The starting design was an 88-residue helical minibinder, modelled lying across the strands of a DUF4377 domain-containing protein from Bacteroidota.

Target sequence: MKTLITLFTLLSFVFVKDQETLSIKATFFGHEEGFYYFTDFNDNSFFFEGVEAAAKEKFDLTKKSFIGKKFNITYKIETTKGEYGEEYYASIIVDLVMLE

Starting binder: SEELKRLAEEIAEIIERMPREELRKIGRAIVEEVKGNQVREILEVLARSENPELREAAEKLLALVREEGAPIRSPRFQRAIRRILAAQ

The predicted pose of the binder on its target:
Amino acid sequence: MKTLITLFTLLSFVFVKDQETLSIKATFFGHEEGFYYFTDFNDNSFFFEGVEAAAKEKFDLTKKSFIGKKFNITYKIETTKGEYGEEYYASIIVDLVMLE
Amino acid sequence: SEELKRLAEEIAEIIERMPREELRKIGRAIVEEVKGNQVREILEVLARSENPELREAAEKLLALVREEGAPIRSPRFQRAIRRILAAQ
């Protein structure tokens, strides 16, 4: 009984971690001071505070040539430390696929 | 647009002046109600704030976002949202 409950708890923890990513399709509008700005096709604004290395190697969004391009954006929300050690939730791009 | 940025920075200024306890309430609501990072949903939480100055400014920006549909490109605004989320 106790062993099964423990395994259930561990599996639940792993399962929750694996479901943290979110996905949107949006147009890139630029990068400024470490913020990446997008608008989806329903005119909703999105902003991101970072790009993981794998996604950055596919598309370096600090380049102005990508402004106006459309992407499928996979991102996660994670706890990040700010300049003064404060913790907050930040949206981080984990993958980019350029659309037509 | 310049007007979107101006309103966003007005909101940022209000947030910069707010007591930490008020920011904590807003941050909890954002975490509970906004699943992603959609600015419109964040503004909807701000427009329900008990702080009347913030509520009015958020309502104005929300209305303009619905009309124009352009991104809000203000690092000061983004840092103000960060300040709210960090109040937890």
């Amino acid at each position: 009984m106790k062993t099964l409950i423990t395994l259930f708890t561990l599996l639940s923890f792993v399962f929750v971690k694996d479901q943290e990513t979110l996905s949107i399709k949006a147009t890139f509008f630029g990068h400024e001071e470490g913020f990446y700005y997008f608008t989806d096709f329903n005119d909703n604004s999105f902003f991101f505070e970072g790009v993981e290395a794998a996604a950055k190697e596919k598309f370096d969004l600090t380049k102005k040539s990508f402004i106006g391009k459309k992407f499928n954006i996979t991102y996660k929300i994670e706890t990040t430390k700010g300049e003064y050690g404060e913790e907050y939730y930040a949206s981080i791009i984990v993958d980019l696929v350029m659309l037509e | 647009s310049e007007e979107l940025k101006r309103l966003a920075e007005e909101i940022a200024e209000i947030i910069e002046r707010m007591p930490r306890e008020e920011l904590r309430k807003i941050g909890r609501a954002i975490v509970e109600e906004v699943k992603g990072n959609q600015v419109r949903e964040i503004l909807e939480v701000l427009a329900r704030s008990e702080n009347p100055e913030l509520r009015e400014a958020a309502e104005k920006l929300l209305a303009l976002v619905r009309e124009e549909g352009a991104p809000i490109r203000s690092p000061r605004f983004q840092r103000a949202i960060r300040r709210i989320l960090a109040a937890q």

All structures and binding changes here were computed, with nothing measured in the lab.

The binder sat on two patches. In one, its Asn37 through Arg40 lay along the target's Asn44 through Phe47. In the other, its Pro75, Gln78, Arg79 and Arg82, on the fifth helix, surrounded the target's Phe35. Each step modified the best design so far, called the parent.

Step 1 changed Gly69 to Asn and Pro71 to Tyr, and the calculation strongly disfavored the pair. In this binder loop, Pro71 had rested on the target's Phe29, while Gly69 grazed its Thr39 and Asp43. The variant could not be placed reliably, and neither substitution can be blamed alone.

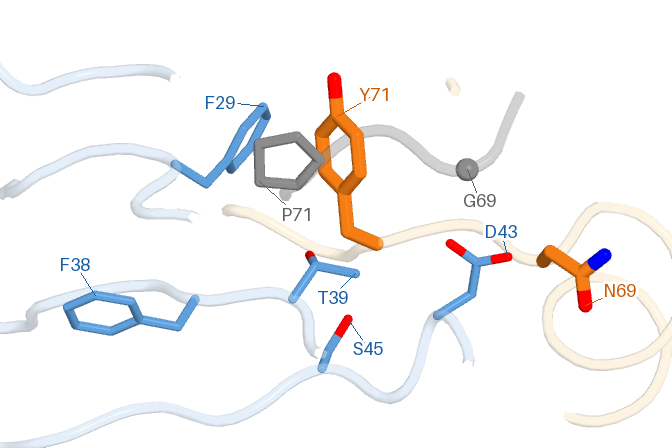
Gly69 to Asn and Pro71 to Tyr near target Phe29, Thr39 and Asp43, with old side chains gray, new ones orange and target residues blue. Each close-up shows one of several predicted models, with close polar atoms joined by dashes; only those that persist from model to model count as bonds in the text.

Step 2, Arg73 to Lys with Gln78 to Met, was predicted to be beneficial and gave the new parent. Lysine kept arginine's hydrogen bond to the target's Phe29 backbone and its contact with Tyr37. Methionine, like glutamine, lay against the target's Phe35, Tyr37 and Phe47. A nonpolar chain plausibly suits those rings better, although the two substitutions were not tested separately.

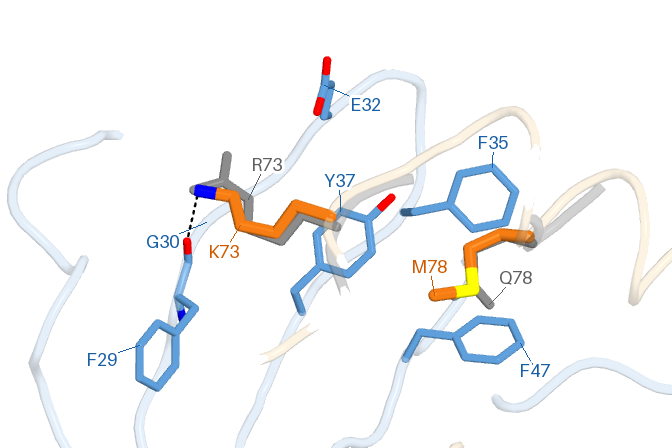
Arg73 to Lys and Gln78 to Met, with target Phe29, Phe35, Tyr37 and Phe47.

In step 3, Asn37 to Gly weakened the modelled interaction. The binder's asparagine had touched the target's Phe47 and hydrogen-bonded to its backbone. Glycine only skimmed that strand, and a new hydrogen bond from binder Gly36 to target Tyr75 apparently did not compensate.

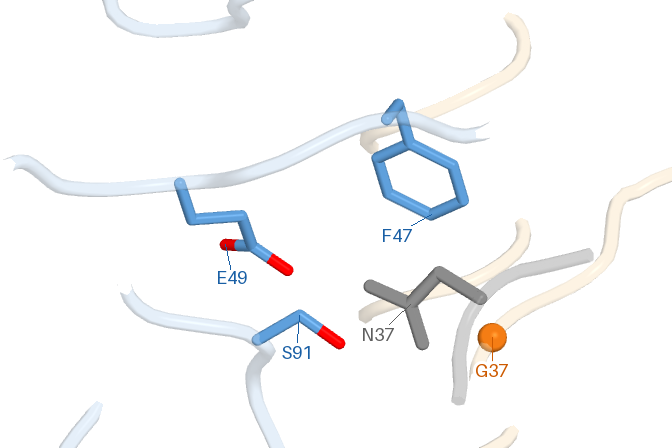
Asn37 to Gly, with target Phe47, Glu49 and Ser91.

Step 4 took Arg82 to Tyr, leaving a design far less likely to bind, by the model. Arginine had lain against the target's Phe35 and Tyr88, hydrogen-bonding to the latter and forming a salt bridge with Glu49. Tyrosine gave no dependable pose, perhaps because a neutral ring cannot replace that charged tip.

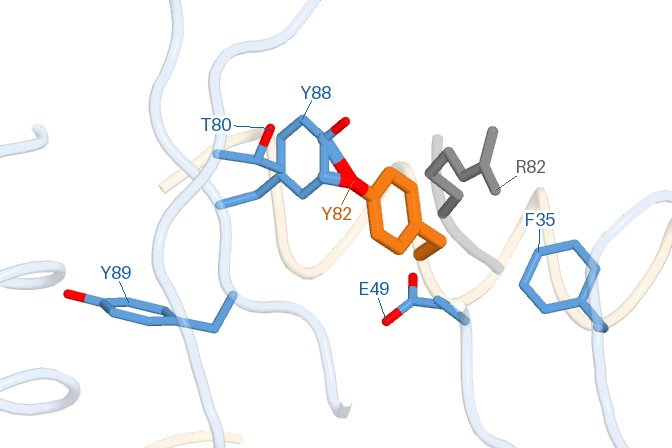
Arg82 to Tyr, with target Phe35, Glu49 and Tyr88.

Step 5 combined Ile72 to Phe with Pro75 to Trp and was far inferior by the score. Ile72 had made little contact, but Pro75 had fitted against the target's Glu32, Glu33 and Phe35. The model found no convincing placement, possibly because of the added bulk at either position.

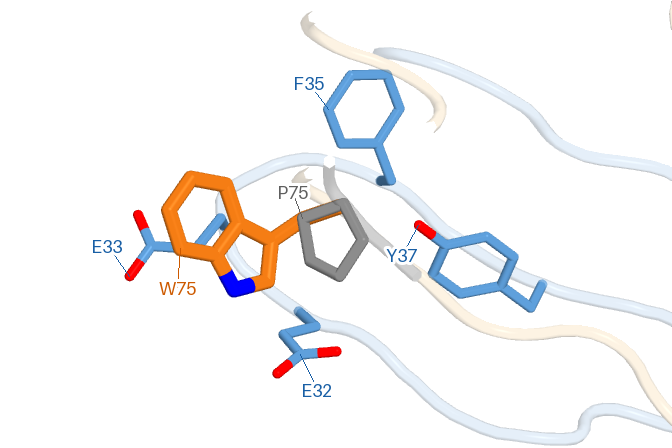
Pro75 to Trp, with target Glu32, Glu33 and Phe35.

Gln38 to Phe, in step 6, was predicted to be deleterious. The ring kept glutamine's contact with the target's Phe46 but lost the hydrogen bond and packing with its Asn44. The backbone hydrogen bond between binder Asn37 and target Phe47 also disappeared, suggesting that this loop relies on polar contacts to stay aligned.

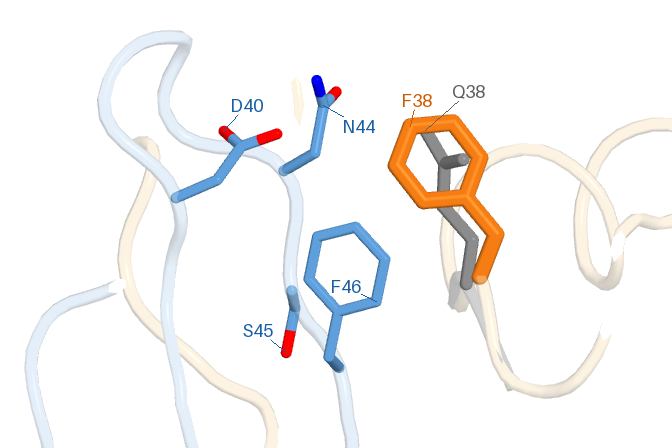
Gln38 to Phe, with target Asn44 and Phe46.

Step 7 paired Val31 to Asp with Ala86 to Leu, and the calculation disfavored it. Leucine added contact with the target's Glu87, but aspartate, on the binder's second helix, gave up valine's packing against target Tyr89. The backbone bond to target Phe47 was lost too. Putting a charge at a nonpolar contact may have outweighed any gain.

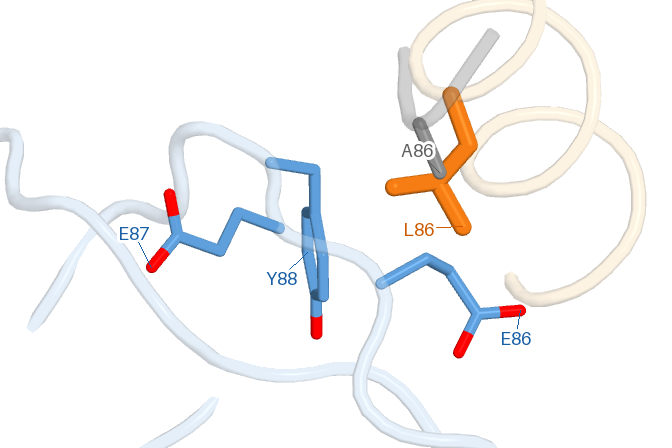
Ala86 to Leu, with target Glu86, Glu87 and Tyr88.

With Arg40 to Tyr in step 8, the modelled interaction got weaker. From the binder's third helix, arginine had hydrogen-bonded to the target's Asn44 and Asp43 backbone. Tyrosine only brushed Asn44, so a flexible hydrogen-bond donor seems the better match.

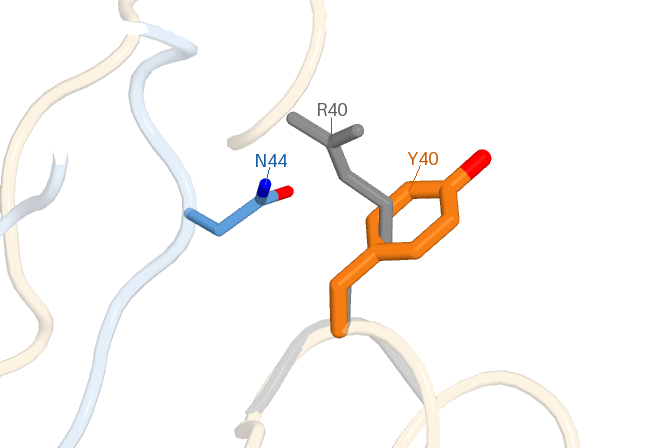
Arg40 to Tyr near target Asn44, with the old binder overlaid on the new pose.

Step 9, Val39 to Leu plus Pro75 to Gly, was predicted to be strongly deleterious. Leucine preserved valine's contacts with the target's Ser45 and Phe47, whereas glycine lost proline's snug fit against its Glu32, Glu33 and Phe35. That points toward the missing proline, but binder Asn37 also lost its backbone bond, and leucine cannot be cleared.

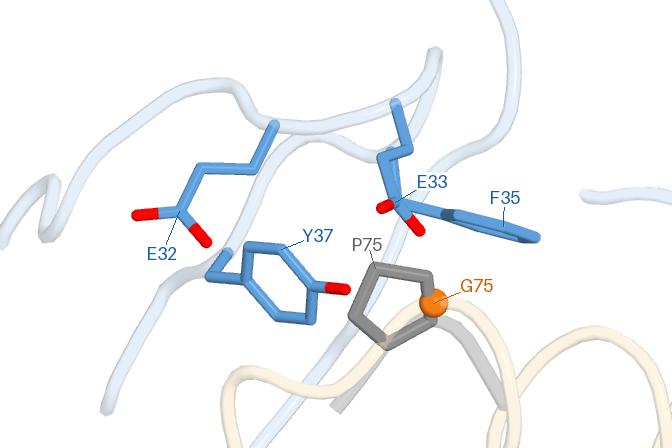
Pro75 to Gly, with target Glu32, Glu33 and Phe35.

Step 10 changed Lys73 to Ile, which was predicted to be neutral, so lysine stayed. Isoleucine dropped the hydrogen bond to the target's Phe29 backbone, kept contact with its Tyr37 and picked up Glu32. The new packing may have offset the lost bond.

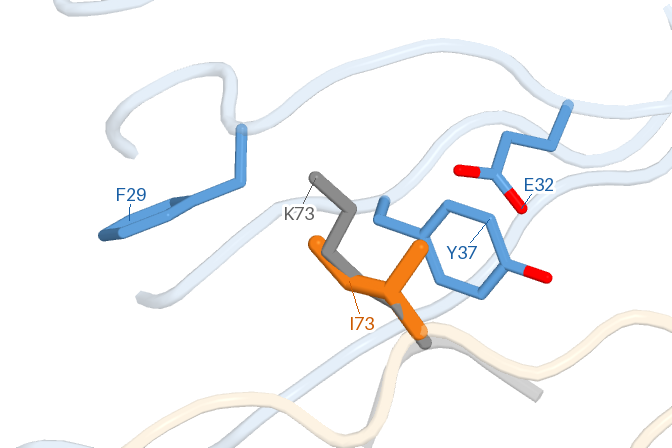
Lys73 to Ile, with target Phe29, Glu32 and Tyr37.

In step 11, Met78 to Ile was inferior by the score. Both residues touched the target's Phe35, Tyr37 and Phe47, so the local contacts do not explain the drop. Binder Val31 lost its contact with target Tyr89, hinting that the branched side chain shifted the binder's seating.

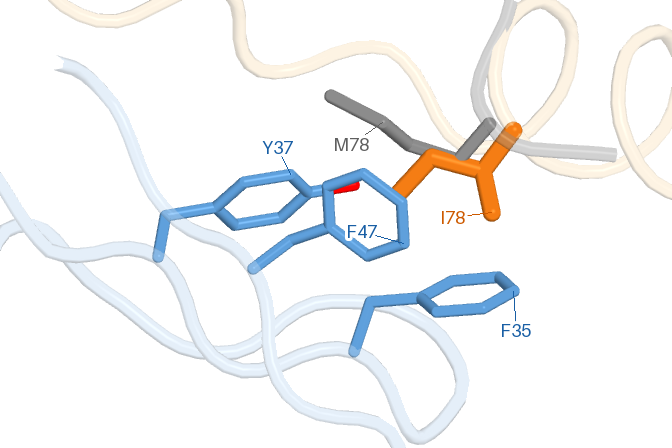
Met78 to Ile, with target Phe35, Tyr37 and Phe47.

Step 12 took Gly36 to Ile, which the calculation favored, and it was carried forward. Glycine had scarcely reached the target, whereas isoleucine extended from the binder loop onto the target's Ile77 and Tyr89. Covering this hydrophobic surface probably outweighed the loss of binder Asn37's side-chain hydrogen bond to target Phe47.

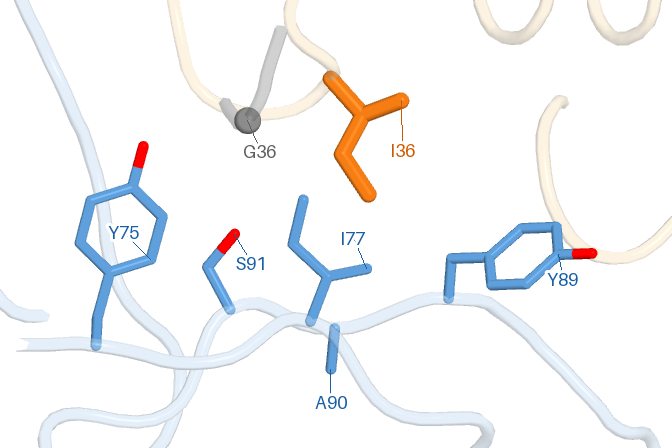
Gly36 to Ile, with target Tyr75, Ile77 and Tyr89.

Asn37 to Val, in step 13, made binding far less likely, by the model. In the parent, asparagine formed a backbone hydrogen bond with the target's Phe47 and nestled against its Tyr75 and Ser91. Valine yielded no reliable pose, and its branched, nonpolar shape may fit this loop poorly.

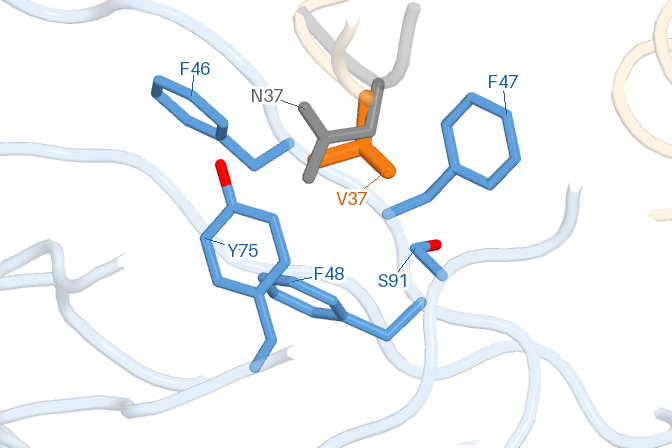
Asn37 to Val, with target Phe47, Tyr75 and Ser91.

Step 14 tried Asn37 to Gly beside the new Ile36, and the modelled interaction got much weaker. Both the bond to the target's Phe47 and the packing on its Tyr75 and Ser91 faded to glancing contact. Simply making room was apparently no substitute for asparagine.

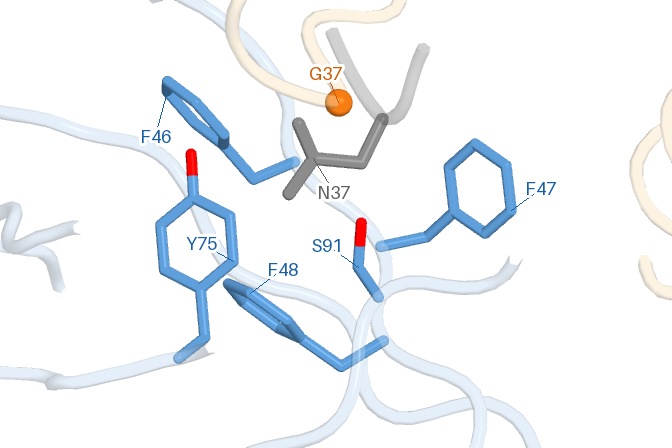
Asn37 to Gly, with target Phe46, Phe47, Tyr75 and Ser91.

Step 15, Asn37 to Gln, was far inferior by the score. Glutamine offers the same amide on a chain one carbon longer, yet it hardly engaged the target's Phe47 or Ser91. The position seems to depend on length as well as chemistry.

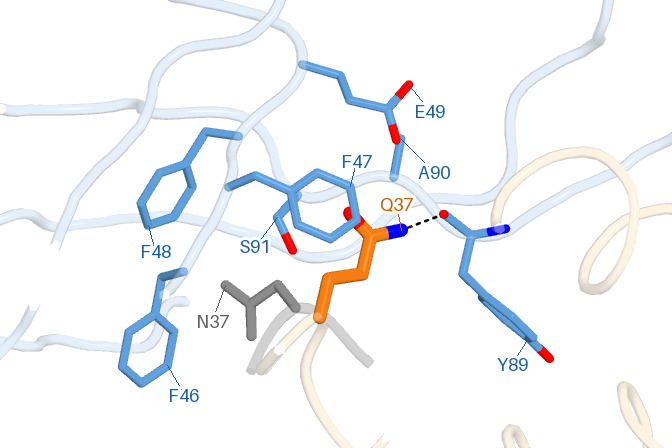
Asn37 to Gln, with target Phe46, Phe47 and Ser91.

In step 16, Gly69 to Lys was superior by the score and joined the parent. Where glycine had only grazed the target, lysine lay against its Asp43. A positive charge near that acid is a plausible benefit, although no salt bridge was seen.

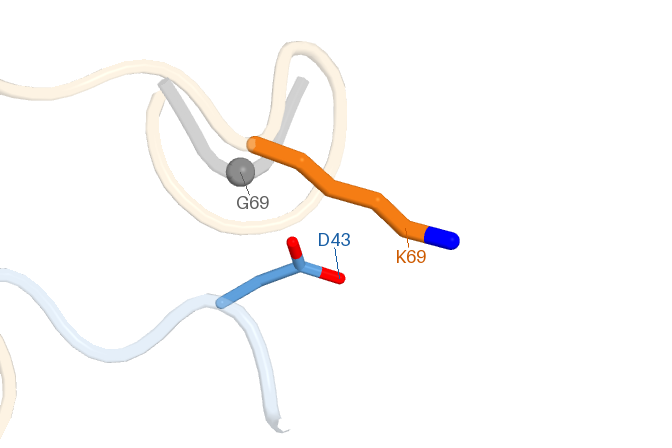
Gly69 to Lys, with target Asp43.

Step 17 applied Asn37 to Gly to this parent and was strongly disfavored by the calculation. The backbone hydrogen bond to the target's Phe47 survived, but packing on its Phe47, Tyr75 and Ser91 vanished, and binder Ile42 also lost touch with Phe47. The backbone bond alone therefore appears insufficient.

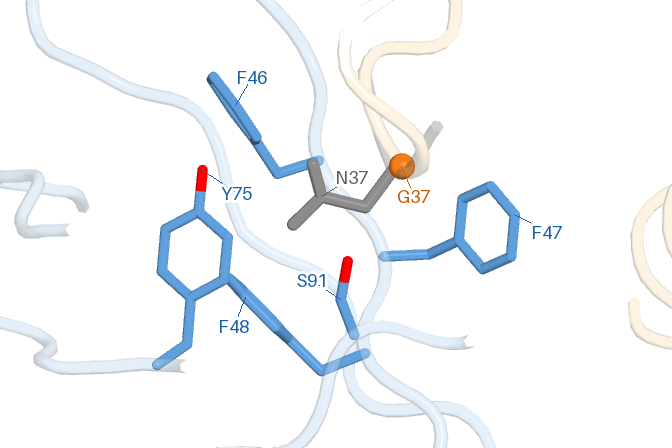
Asn37 to Gly, with target Phe47, Phe48, Tyr75 and Ser91.

Step 18 combined Lys69 to Gly with Leu85 to Met, and was predicted to be strongly deleterious. Methionine reached from the fifth helix to the target's Tyr89, while glycine surrendered the packing on its Asp43. Given step 16, losing lysine probably contributed, but methionine may have carried its own cost.

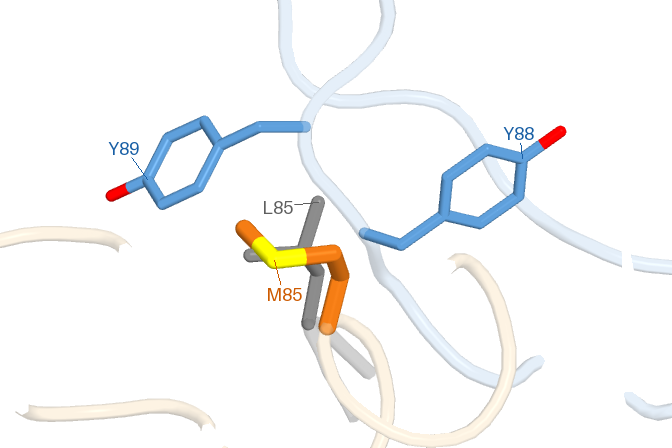
Leu85 to Met, with target Tyr88 and Tyr89.

The best design came from step 16 and carried Gly36 to Ile, Gly69 to Lys, Arg73 to Lys and Gln78 to Met. It was far superior to the start by the score, with a confidently predicted interface.

Final binder: SEELKRLAEEIAEIIERMPREELRKIGRAIVEEVKINQVREILEVLARSENPELREAAEKLLALVREEKAPIKSPRFMRAIRRILAAQ

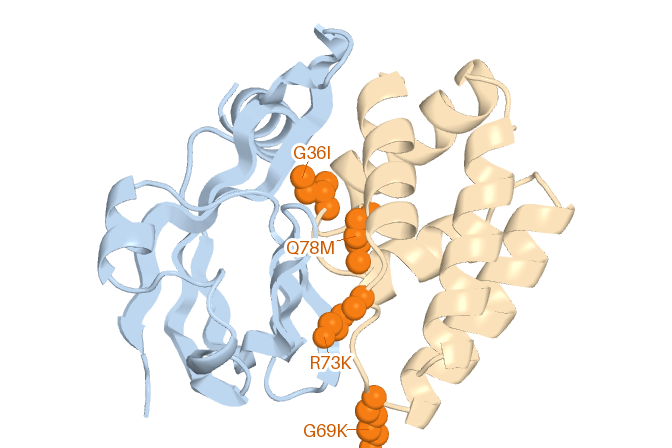
The final complex, with the target pale blue, the binder pale orange and side chains that differ from the start as orange spheres.

For this target, the predictions favor a binder that follows the strand from Asn44 to Phe47 with well-fitted polar groups. On the binder, that means asparagine at 37, hydrogen-bonding glutamine and arginine at 38 and 40, and Val39 pairing through its backbone. They also favor nonpolar cover nearby: binder Val31 and Ile36 around target Tyr89, and a flexible Met78 on target Phe35, Tyr37 and Phe47. A compact Pro75, with Arg79, Arg82 and Lys69 facing the target's Glu33, Glu49 and Asp43 respectively, completes the modelled interface, while binder position 73 accepts lysine or isoleucine.

The predictions argue against replacing the binder's Asn37, even with glutamine, putting aromatic rings at 38, 40 or 82, or using isoleucine at 78. Less certainly, because these came in pairs, they also discourage aspartate at 31 and replacing the prolines at 71 and 75.